The target is the MoaD-like protein from Thermacetogenium phaeum.

Target sequence: MITVELYSSLRYLVSNDDGLVTVAANRPLTVRELLEKIGLNHGEVDLVICEGRSLLPDDPLEPGCRVALYPIFGGG

Starting antibody Fv, with heavy (HC) and light (LC) chains each numbered sequentially: VH: EVQLVESGGGLVQPGGSLRLSCAASGFTISDYEMHWVRQAPGKGLEWVAYINTYDGSTYYADSVKGRFTISADTSKNTAYLQMNSLRAEDTAVYYCARGNYVGGSIVTVERGFAYWGQGTLVTVSS VL: DIQMTQSPSSLSASVGDRVTITCRASQSIGYLLAWYQQKPGKAPKLLIYSGDNLQSGVPSRFSGSRSGTDFTLTISSLQPEDFATYYCQQDRSFPYTFGQGTKVEIK

Folding the sequences together gives this model.
Amino acid sequence: MITVELYSSLRYLVSNDDGLVTVAANRPLTVRELLEKIGLNHGEVDLVICEGRSLLPDDPLEPGCRVALYPIFGGG
Amino acid sequence: EVQLVESGGGLVQPGGSLRLSCAASGFTISDYEMHWVRQAPGKGLEWVAYINTYDGSTYYADSVKGRFTISADTSKNTAYLQMNSLRAEDTAVYYCARGNYVGGSIVTVERGFAYWGQGTLVTVSS
Amino acid sequence: DIQMTQSPSSLSASVGDRVTITCRASQSIGYLLAWYQQKPGKAPKLLIYSGDNLQSGVPSRFSGSRSGTDFTLTISSLQPEDFATYYCQQDRSFPYTFGQGTKVEIK
Repeated sequence: MITVELYSSLRYLVSNDDGLVTVAANRPLTVRELLEKIGLNHGEVDLVICEGRSLLPDDPLEPGCRVALYPIFGGG
Repeated sequence: EVQLVESGGGLVQPGGSLRLSCAASGFTISDYEMHWVRQAPGKGLEWVAYINTYDGSTYYADSVKGRFTISADTSKNTAYLQMNSLRAEDTAVYYCARGNYVGGSIVTVERGFAYWGQGTLVTVSS
Repeated sequence: DIQMTQSPSSLSASVGDRVTITCRASQSIGYLLAWYQQKPGKAPKLLIYSGDNLQSGVPSRFSGSRSGTDFTLTISSLQPEDFATYYCQQDRSFPYTFGQGTKVEIK
């Protein structure tokens, strides 16, 4: 199971107050695959943070990781 | 034990109305998205309608938009499908299905419909 | 609307055969595809969700996979109880849409 924290505008995916989602995986997932399993695409997410580290789309996710997702910051 | 039981199907003439009920037990309906899916005799599955019982949002298939209304009564733990202006092509078995959990601080993404009722037959015929 | 094109429409196979059913989405749906089994007179039964996640209680001979917009349901060794019609469904965007179904018959 991977726990996902949705920040800011990404909370549109869920109606709960905390923006928390769990994702079941029967195999190791990359960041890209995680996003595609919750209905996001890479153009909607700017930062992916796990244990204080920024991850790239093809980086693997560790089992039990808690992943924070931040939307693209607007250029103004 | 999660159960969904549809009722209210029957024979109706074109232009008529019916209200289908989906009585839920083993869970609180206000915690879940609810759906209606239909299957014409000998045909495939067609998604019909959606309600998020937590925030009240709804969506409909184009084939039923403006004629059907999905709703929920949390005090009766029941979802409904009000079907108006019925047509012969609405003849089908109607299933209710439970969608994603939406009622707590953590949503589990369980895409797909794991729980269905037994279905109720609606026949629209002169 | 996202169209789901399922193939084949029907197939016949023997017990023990490897069976493959495919479903193509008309546009990207990520991994948001489910597979169902339906027997006559019964509600559909969820087999696979999110493209490749096996539903609890479903035998491990069932598996799902994805390549782009092409999705595959595989039954590694067909059993007599696998006689049924199989449907894919995208659940990325409303309206949710199903493939037309694949009827699996045993020779």

All structures and changes in binding described here are computational predictions, not experimental observations.

## Candidate 1: LC L32H

LC L32, in CDR-L1, rests against target K37. With histidine there, the candidate ranks far worse than the starting design, which remains the current lead. No reliable pose emerges, so we can only infer that a polar ring suits the lysine's hydrocarbon stem less well than leucine does.

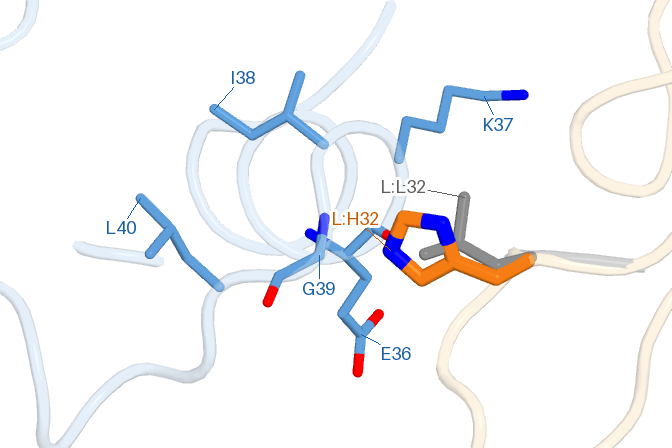
LC L32H overlaid on the earlier pose, with the old side chain gray, the new one orange and target E36 through L40 blue. Each close-up shows one of several predicted models, with close polar atoms joined by dashes; some don't hold up in repeat predictions, and the text doesn't count them.

## Candidate 2: HC V107F

In CDR-H3, HC V107 touches target V14 and N16 while its backbone hydrogen bonds to those of target L20 and T22. Phenylalanine ranks worse and is dropped. The backbone pairing survives, but the ring touches target V14 and V21 and leaves N16, suggesting that this spot fits a smaller side chain more comfortably.

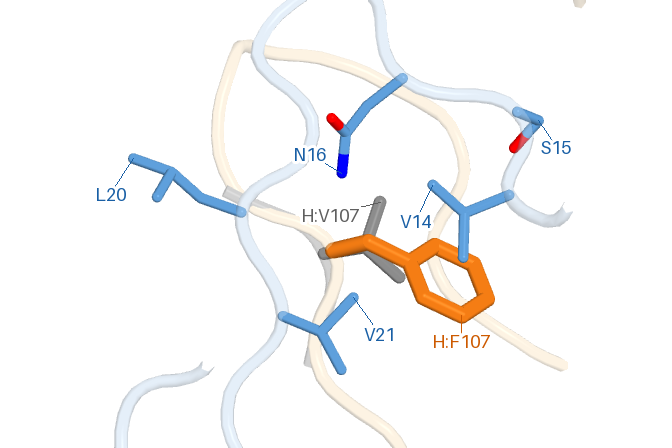
HC V107F beside target V14, N16, L20 and V21.

## Candidate 3: HC I106T

The neighboring HC I106 lies against target L20. The mutation to threonine ranks better and becomes the current lead. Threonine keeps that contact while the loop's other contacts shift: HC V102 gains a hydrogen bond to target S15, and HC T108 gains a backbone bond to target T22 and touches M1. HC V107, however, lets go of target V14, N16 and L20. The benefit may lie in this rearrangement.

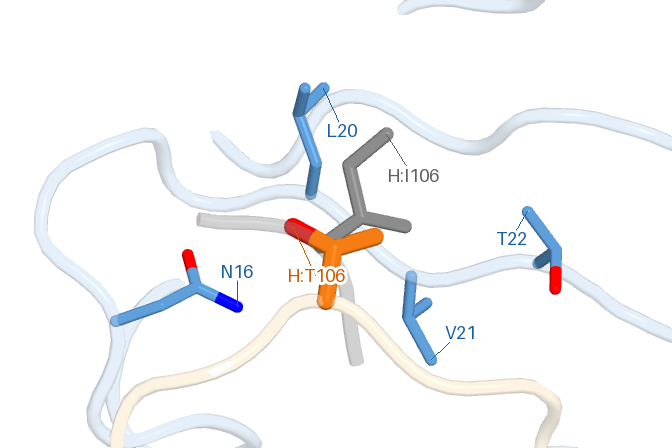
HC I106T with target N16, L20, V21 and T22.

## Candidate 4: LC Y31E

LC Y31, in CDR-L1, lies across target helix residues E33, E36 and K37, hydrogen bonding to R27, E33 and the E36 backbone. Glutamate ranks far worse and is discarded. The complex cannot be placed with confidence, but adding a charge to this highly charged patch, next to two carboxylates, is a plausible cause.

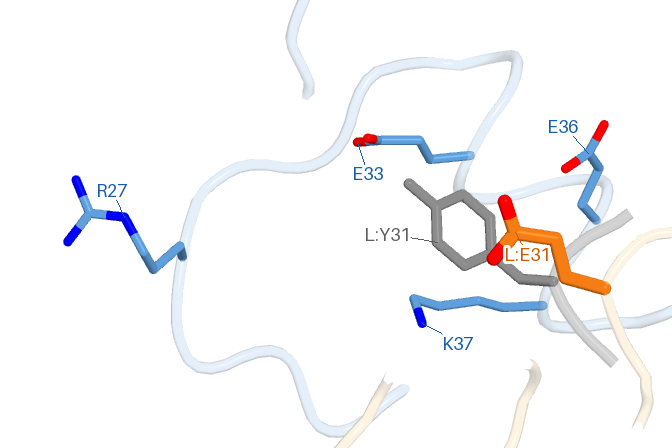
LC Y31E near target R27, E33, E36 and K37.

## Candidate 5: HC Y101E, HC T106I and LC N53D

HC Y101 in CDR-H3 has no consistent target contact, HC T106 touches target L20, and LC N53 in CDR-L2 hydrogen bonds to target K37. Together the mutations rank better, and all three enter the current lead.

LC D53 forms a salt bridge with target K37 and a hydrogen bond with N26. The restored HC I106 spans target L20, V21 and T22, while HC E101 still finds no steady partner. In CDR-H2, HC N52 gains a bond to target S15, and HC Y54 reaches target N16 and D17. The salt bridge is an attractive explanation, but the mutations' contributions cannot be separated.

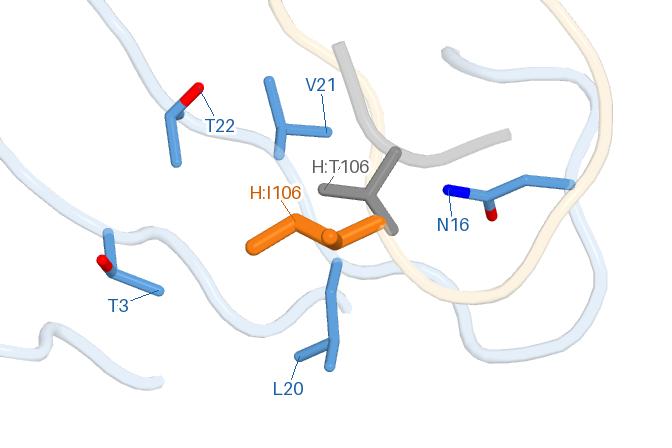
HC T106I beside target L20, V21 and T22.

## Candidate 6: LC R92P

LC R92, in CDR-L3, leans on target G39 and hydrogen bonds to its backbone. Proline ranks worse, so arginine stays. Proline has no hydrogen bond donor and makes no lasting contact here, a loss that a new bond from HC D55 to target S15 apparently cannot offset.

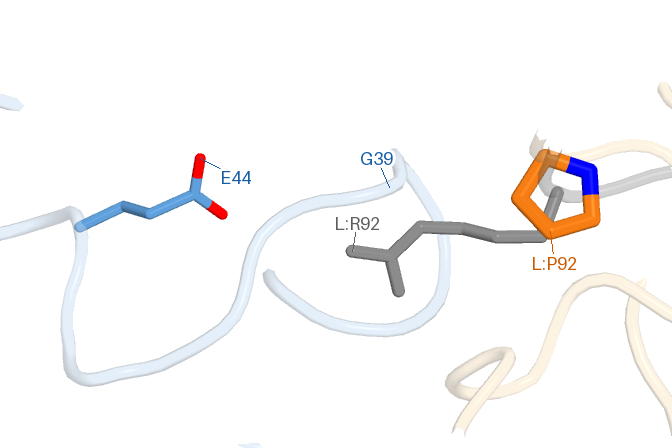
LC R92P with target G39 and E44.

## Candidate 7: HC Y54E, HC G103T and LC Y31I

HC Y54 covers target S15 and N16 and bonds to D17, HC G103 pairs backbones with target S15, and LC Y31 lies on the target helix. This combination ranks far worse, yields no trustworthy pose and is set aside. Glutamate near target D17 and a branched residue replacing a flexible glycine are both suspects, though the isoleucine could also contribute.

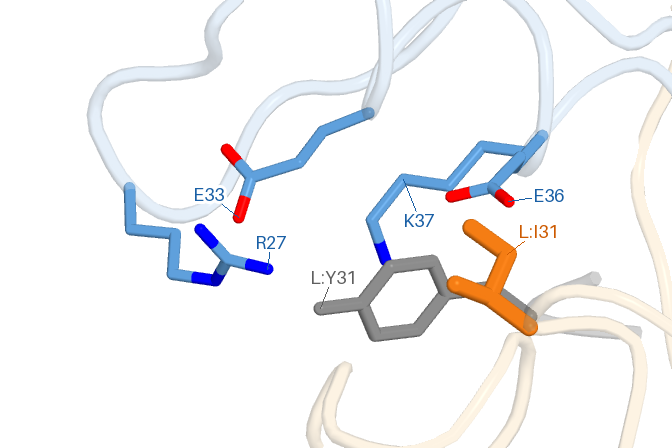
LC Y31I overlaid on the earlier pose, with target R27, E33, E36 and K37.

## Candidate 8: LC L54R

LC L54, in CDR-L2, only grazes target N26. Arginine leaves the ranking essentially unchanged and is not adopted. It finds no stable partner, although LC Y31 gains a bond to target E33. The position seems peripheral.

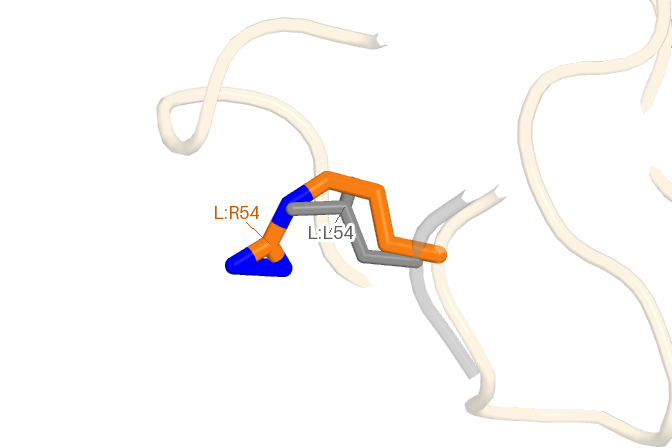
LC L54R, with no target residue near enough to draw.

## Candidate 9: HC Y54H, HC V102N and LC L32R

HC Y54 contacts the target loop from S15 to D17, HC V102 touches target S15, and LC L32 sits against target K37. The candidate ranks far worse, and the current lead stands. There is no dependable pose to inspect. Arginine beside a lysine could be repulsive, but either HC mutation might also disturb packing on the loop.

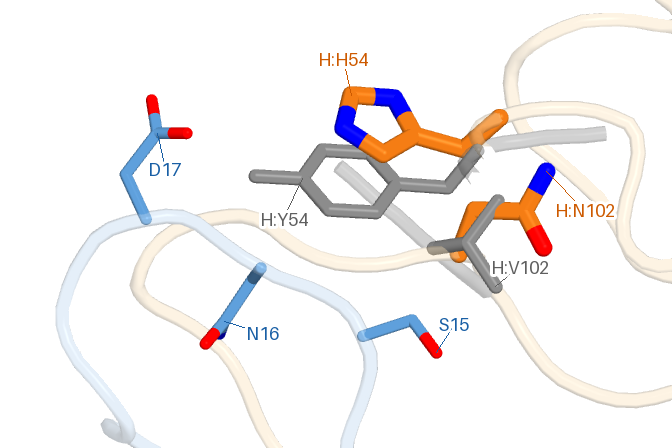
HC Y54H and V102N overlaid on the earlier pose, with target S15, N16 and D17.

## Candidate 10: LC Y31K

LC Y31 bonds to target R27 and the E36 backbone while covering E33, E36 and K37. Lysine ranks far worse and is not kept. It forms a salt bridge with target E33 and holds on to E36, but its charge lands near target K37, which loses its bond to LC S50. With glutamate also faring badly, this mixed patch seems to offer either charge a repulsive neighbor.

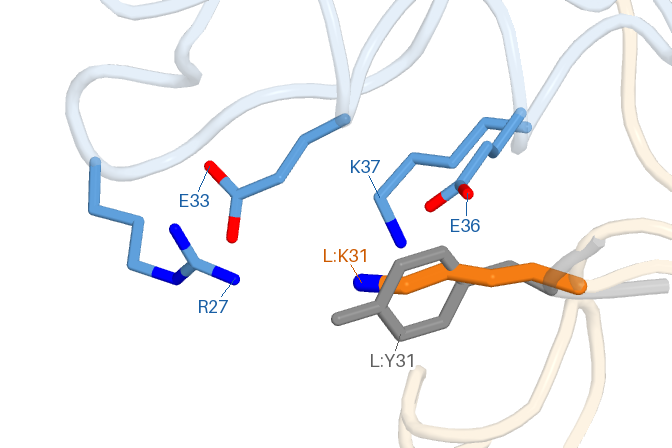
LC Y31K among target R27, E33, E36 and K37.

## Candidate 11: HC S105D, HC I106W and LC L32F

HC S105 hydrogen bonds to target D18 and, through its backbone, N16. HC I106 lies along target L20 to T22, and LC L32 meets target K37. The trio ranks far worse and is discarded.

Both rings broaden their contacts, HC W106 adding target T3 and R66, and LC F32 adding target I38 and G39. Yet HC D105 now faces the like charge of target D18, HC Y54 loses its packing, and HC G104 loses its bond to target D17. Repulsion, crowding or both probably outweigh the added contact.

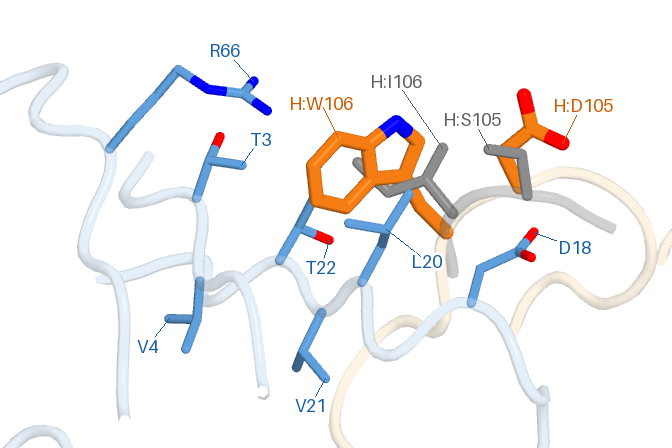
HC I106W and S105D with target T3, D18, L20 to T22 and R66.

## Candidate 12: LC G30L

LC G30, in CDR-L1, makes only glancing contact with target E36. Leucine ranks better, giving a new current lead. Its side chain settles against target E36, G39 and L40 at the end of the helix. Filling that space appears to repay the loss of the LC Y31 backbone bond to target E36 and of LC R92 packing against target G39.

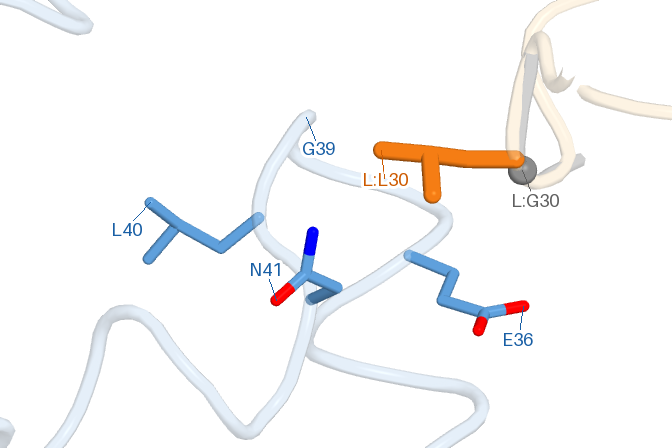
LC G30L beside target E36, G39, L40 and N41.

## Candidate 13: LC Y31A

LC Y31 still bonds to target R27 and covers E33, E36 and K37. Trimmed to alanine, the candidate ranks about the same, and tyrosine is retained. Alanine touches target E36 and K37 and recovers the E36 backbone bond, while LC L30 reaches target N41 and LC L32 reaches target G39. At least with LC L30 present, the ring seems dispensable, which points to charge as the trouble with glutamate and lysine.

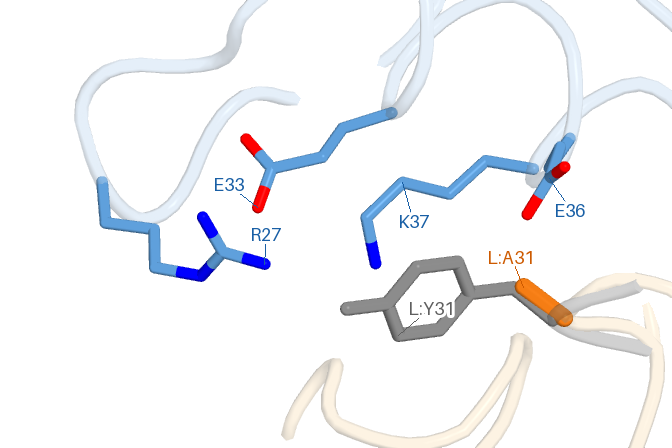
LC Y31A with target R27, E33, E36 and K37.

## Candidate 14: HC G103Y

HC G103, in CDR-H3, shares a backbone hydrogen bond with target S15. Tyrosine ranks worse, so glycine stays. The new residue makes no steady contact, and the bonds from HC G104 and S105 to target N16, D17 and D18 disappear. Glycine probably permits the loop shape that lines them up.

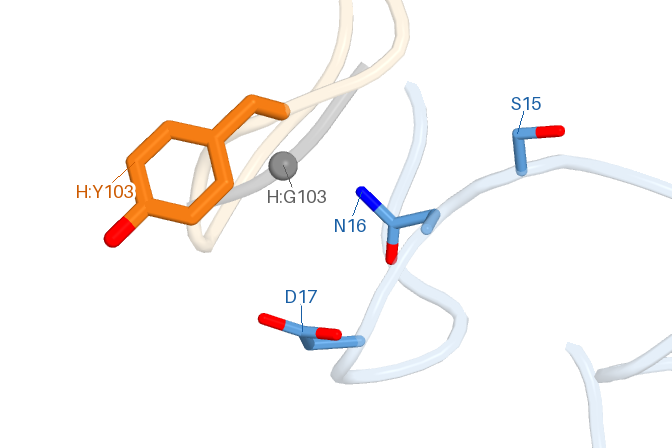
HC G103Y near target S15, N16 and D17.

## Candidate 15: HC G104H

Next along the loop, HC G104 pairs backbones with target D17. Histidine ranks roughly level with the current lead and is not carried forward. It merely brushes target N16 and gives up the D17 bond, while HC V107 gains contact with target V21. This glycine appears less critical than its neighbor.

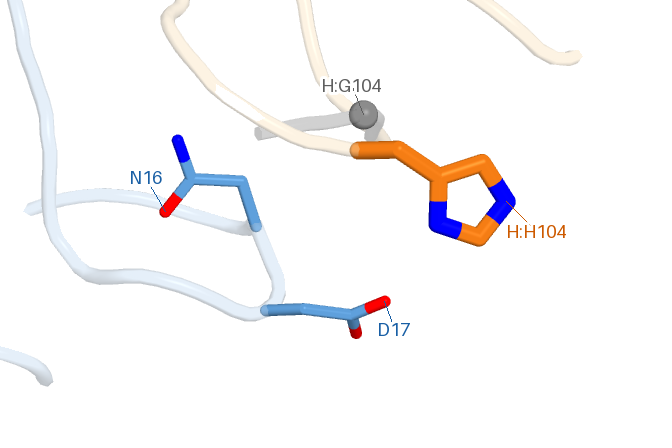
HC G104H beside target N16 and D17.

## Candidate 16: HC S105N, LC L30G and LC D53N

HC S105 bonds to target N16 and D18, LC L30 rests on target E36, G39 and L40, and LC D53 engages target N26 and K37. The candidate, which returns both LC positions to their starting residues, ranks worse and is dropped. HC N105 loses target D18, LC G30 hardly reaches the helix, and LC N53 hydrogen bonds to target A24 and K37 without a salt bridge. The glycine likely costs something, given candidate 12, but the other shares are unresolved.

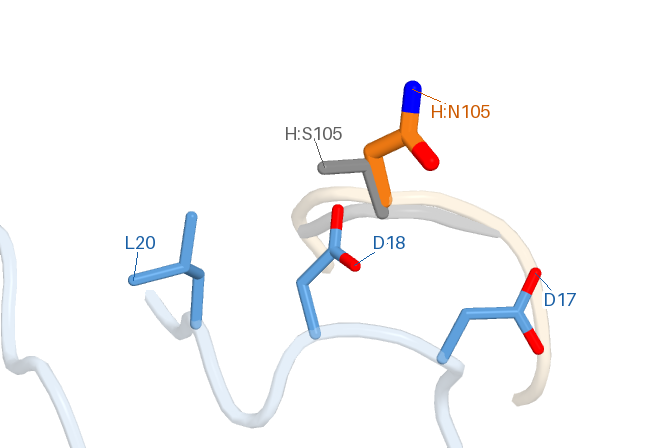
HC S105N with target D17, D18 and L20.

## Candidate 17: HC V102H, HC I106T and LC L30H

HC V102 touches target S15, HC I106 lines the target strand from L20 to T22, and LC L30 covers target E36, G39 and L40. The result ranks far worse, leaving the current lead in place. No convincing pose is found. Making three nonpolar contacts more polar may be too costly, though HC I106T alone helped earlier, so suspicion falls more on the histidines.

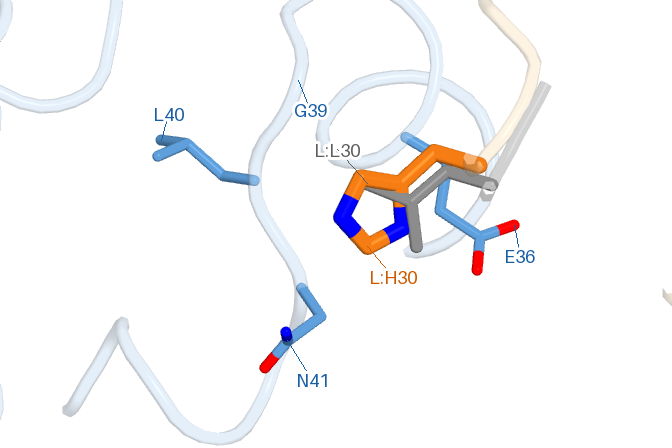
LC L30H near target E36, G39, L40 and N41.

## Candidate 18: LC D52P

LC D52, in CDR-L2, forms salt bridges with target R27 and K37. With proline the design ranks far worse, and aspartate stays. Proline scarcely reaches target R27, LC Y31 loses its packing against target E36 and K37, and LC D53 loses its bond to target N26. Removing the charge and constraining the backbone probably unsettle the whole patch.

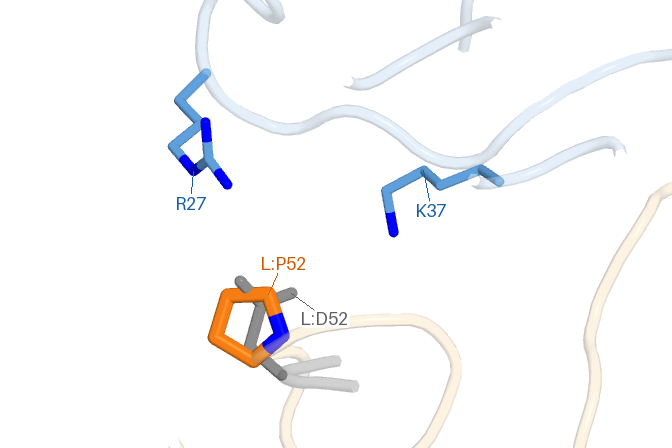
LC D52P with target R27 and K37.

## What the predictions favor

The best design overall is candidate 12, which carries HC Y101E, LC G30L and LC N53D. It ranks far better than the start in predicted binding, and its interface is modelled with confidence.

Final sequence: VH: EVQLVESGGGLVQPGGSLRLSCAASGFTISDYEMHWVRQAPGKGLEWVAYINTYDGSTYYADSVKGRFTISADTSKNTAYLQMNSLRAEDTAVYYCARGNEVGGSIVTVERGFAYWGQGTLVTVSS VL: DIQMTQSPSSLSASVGDRVTITCRASQSILYLLAWYQQKPGKAPKLLIYSGDDLQSGVPSRFSGSRSGTDFTLTISSLQPEDFATYYCQQDRSFPYTFGQGTKVEIK

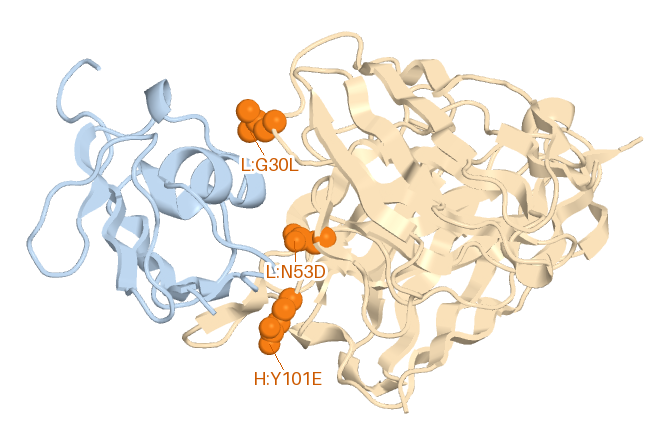
The final complex, with the target pale blue, the binder pale orange and the side chains changed by HC Y101E, LC G30L and LC N53D as orange spheres.

On the heavy chain, the predictions favor a CDR-H3 that pairs with the target's L20 to T22 strand through the backbones of HC V107 and V109. Compact, branched side chains suit this stretch: valine at HC 107, and isoleucine or threonine at HC 106. The target's S15 to D18 loop is held by HC N52, Y54 and V102 through S105, with glycine preferred at HC 103 and serine at HC 105 supplying a neutral partner for target D18.

On the light chain, they favor leucines at LC 30 and 32 against the target helix, and aspartates at LC 52 and 53 facing the basic patch of target R27 and K37, with the clearer evidence for LC D52. LC R92 donates a hydrogen bond to the target G39 backbone, and framework LC R66, never varied, pairs with target E36. LC 31 accepts tyrosine or alanine.

The changes to avoid are a charge of either sign at LC 31, histidine at LC 32, proline at LC 52 or 92, and bulky rings at HC 103 or 107. Like charges beside target D17, D18 or K37 also look risky, although much of that evidence comes from combined mutations.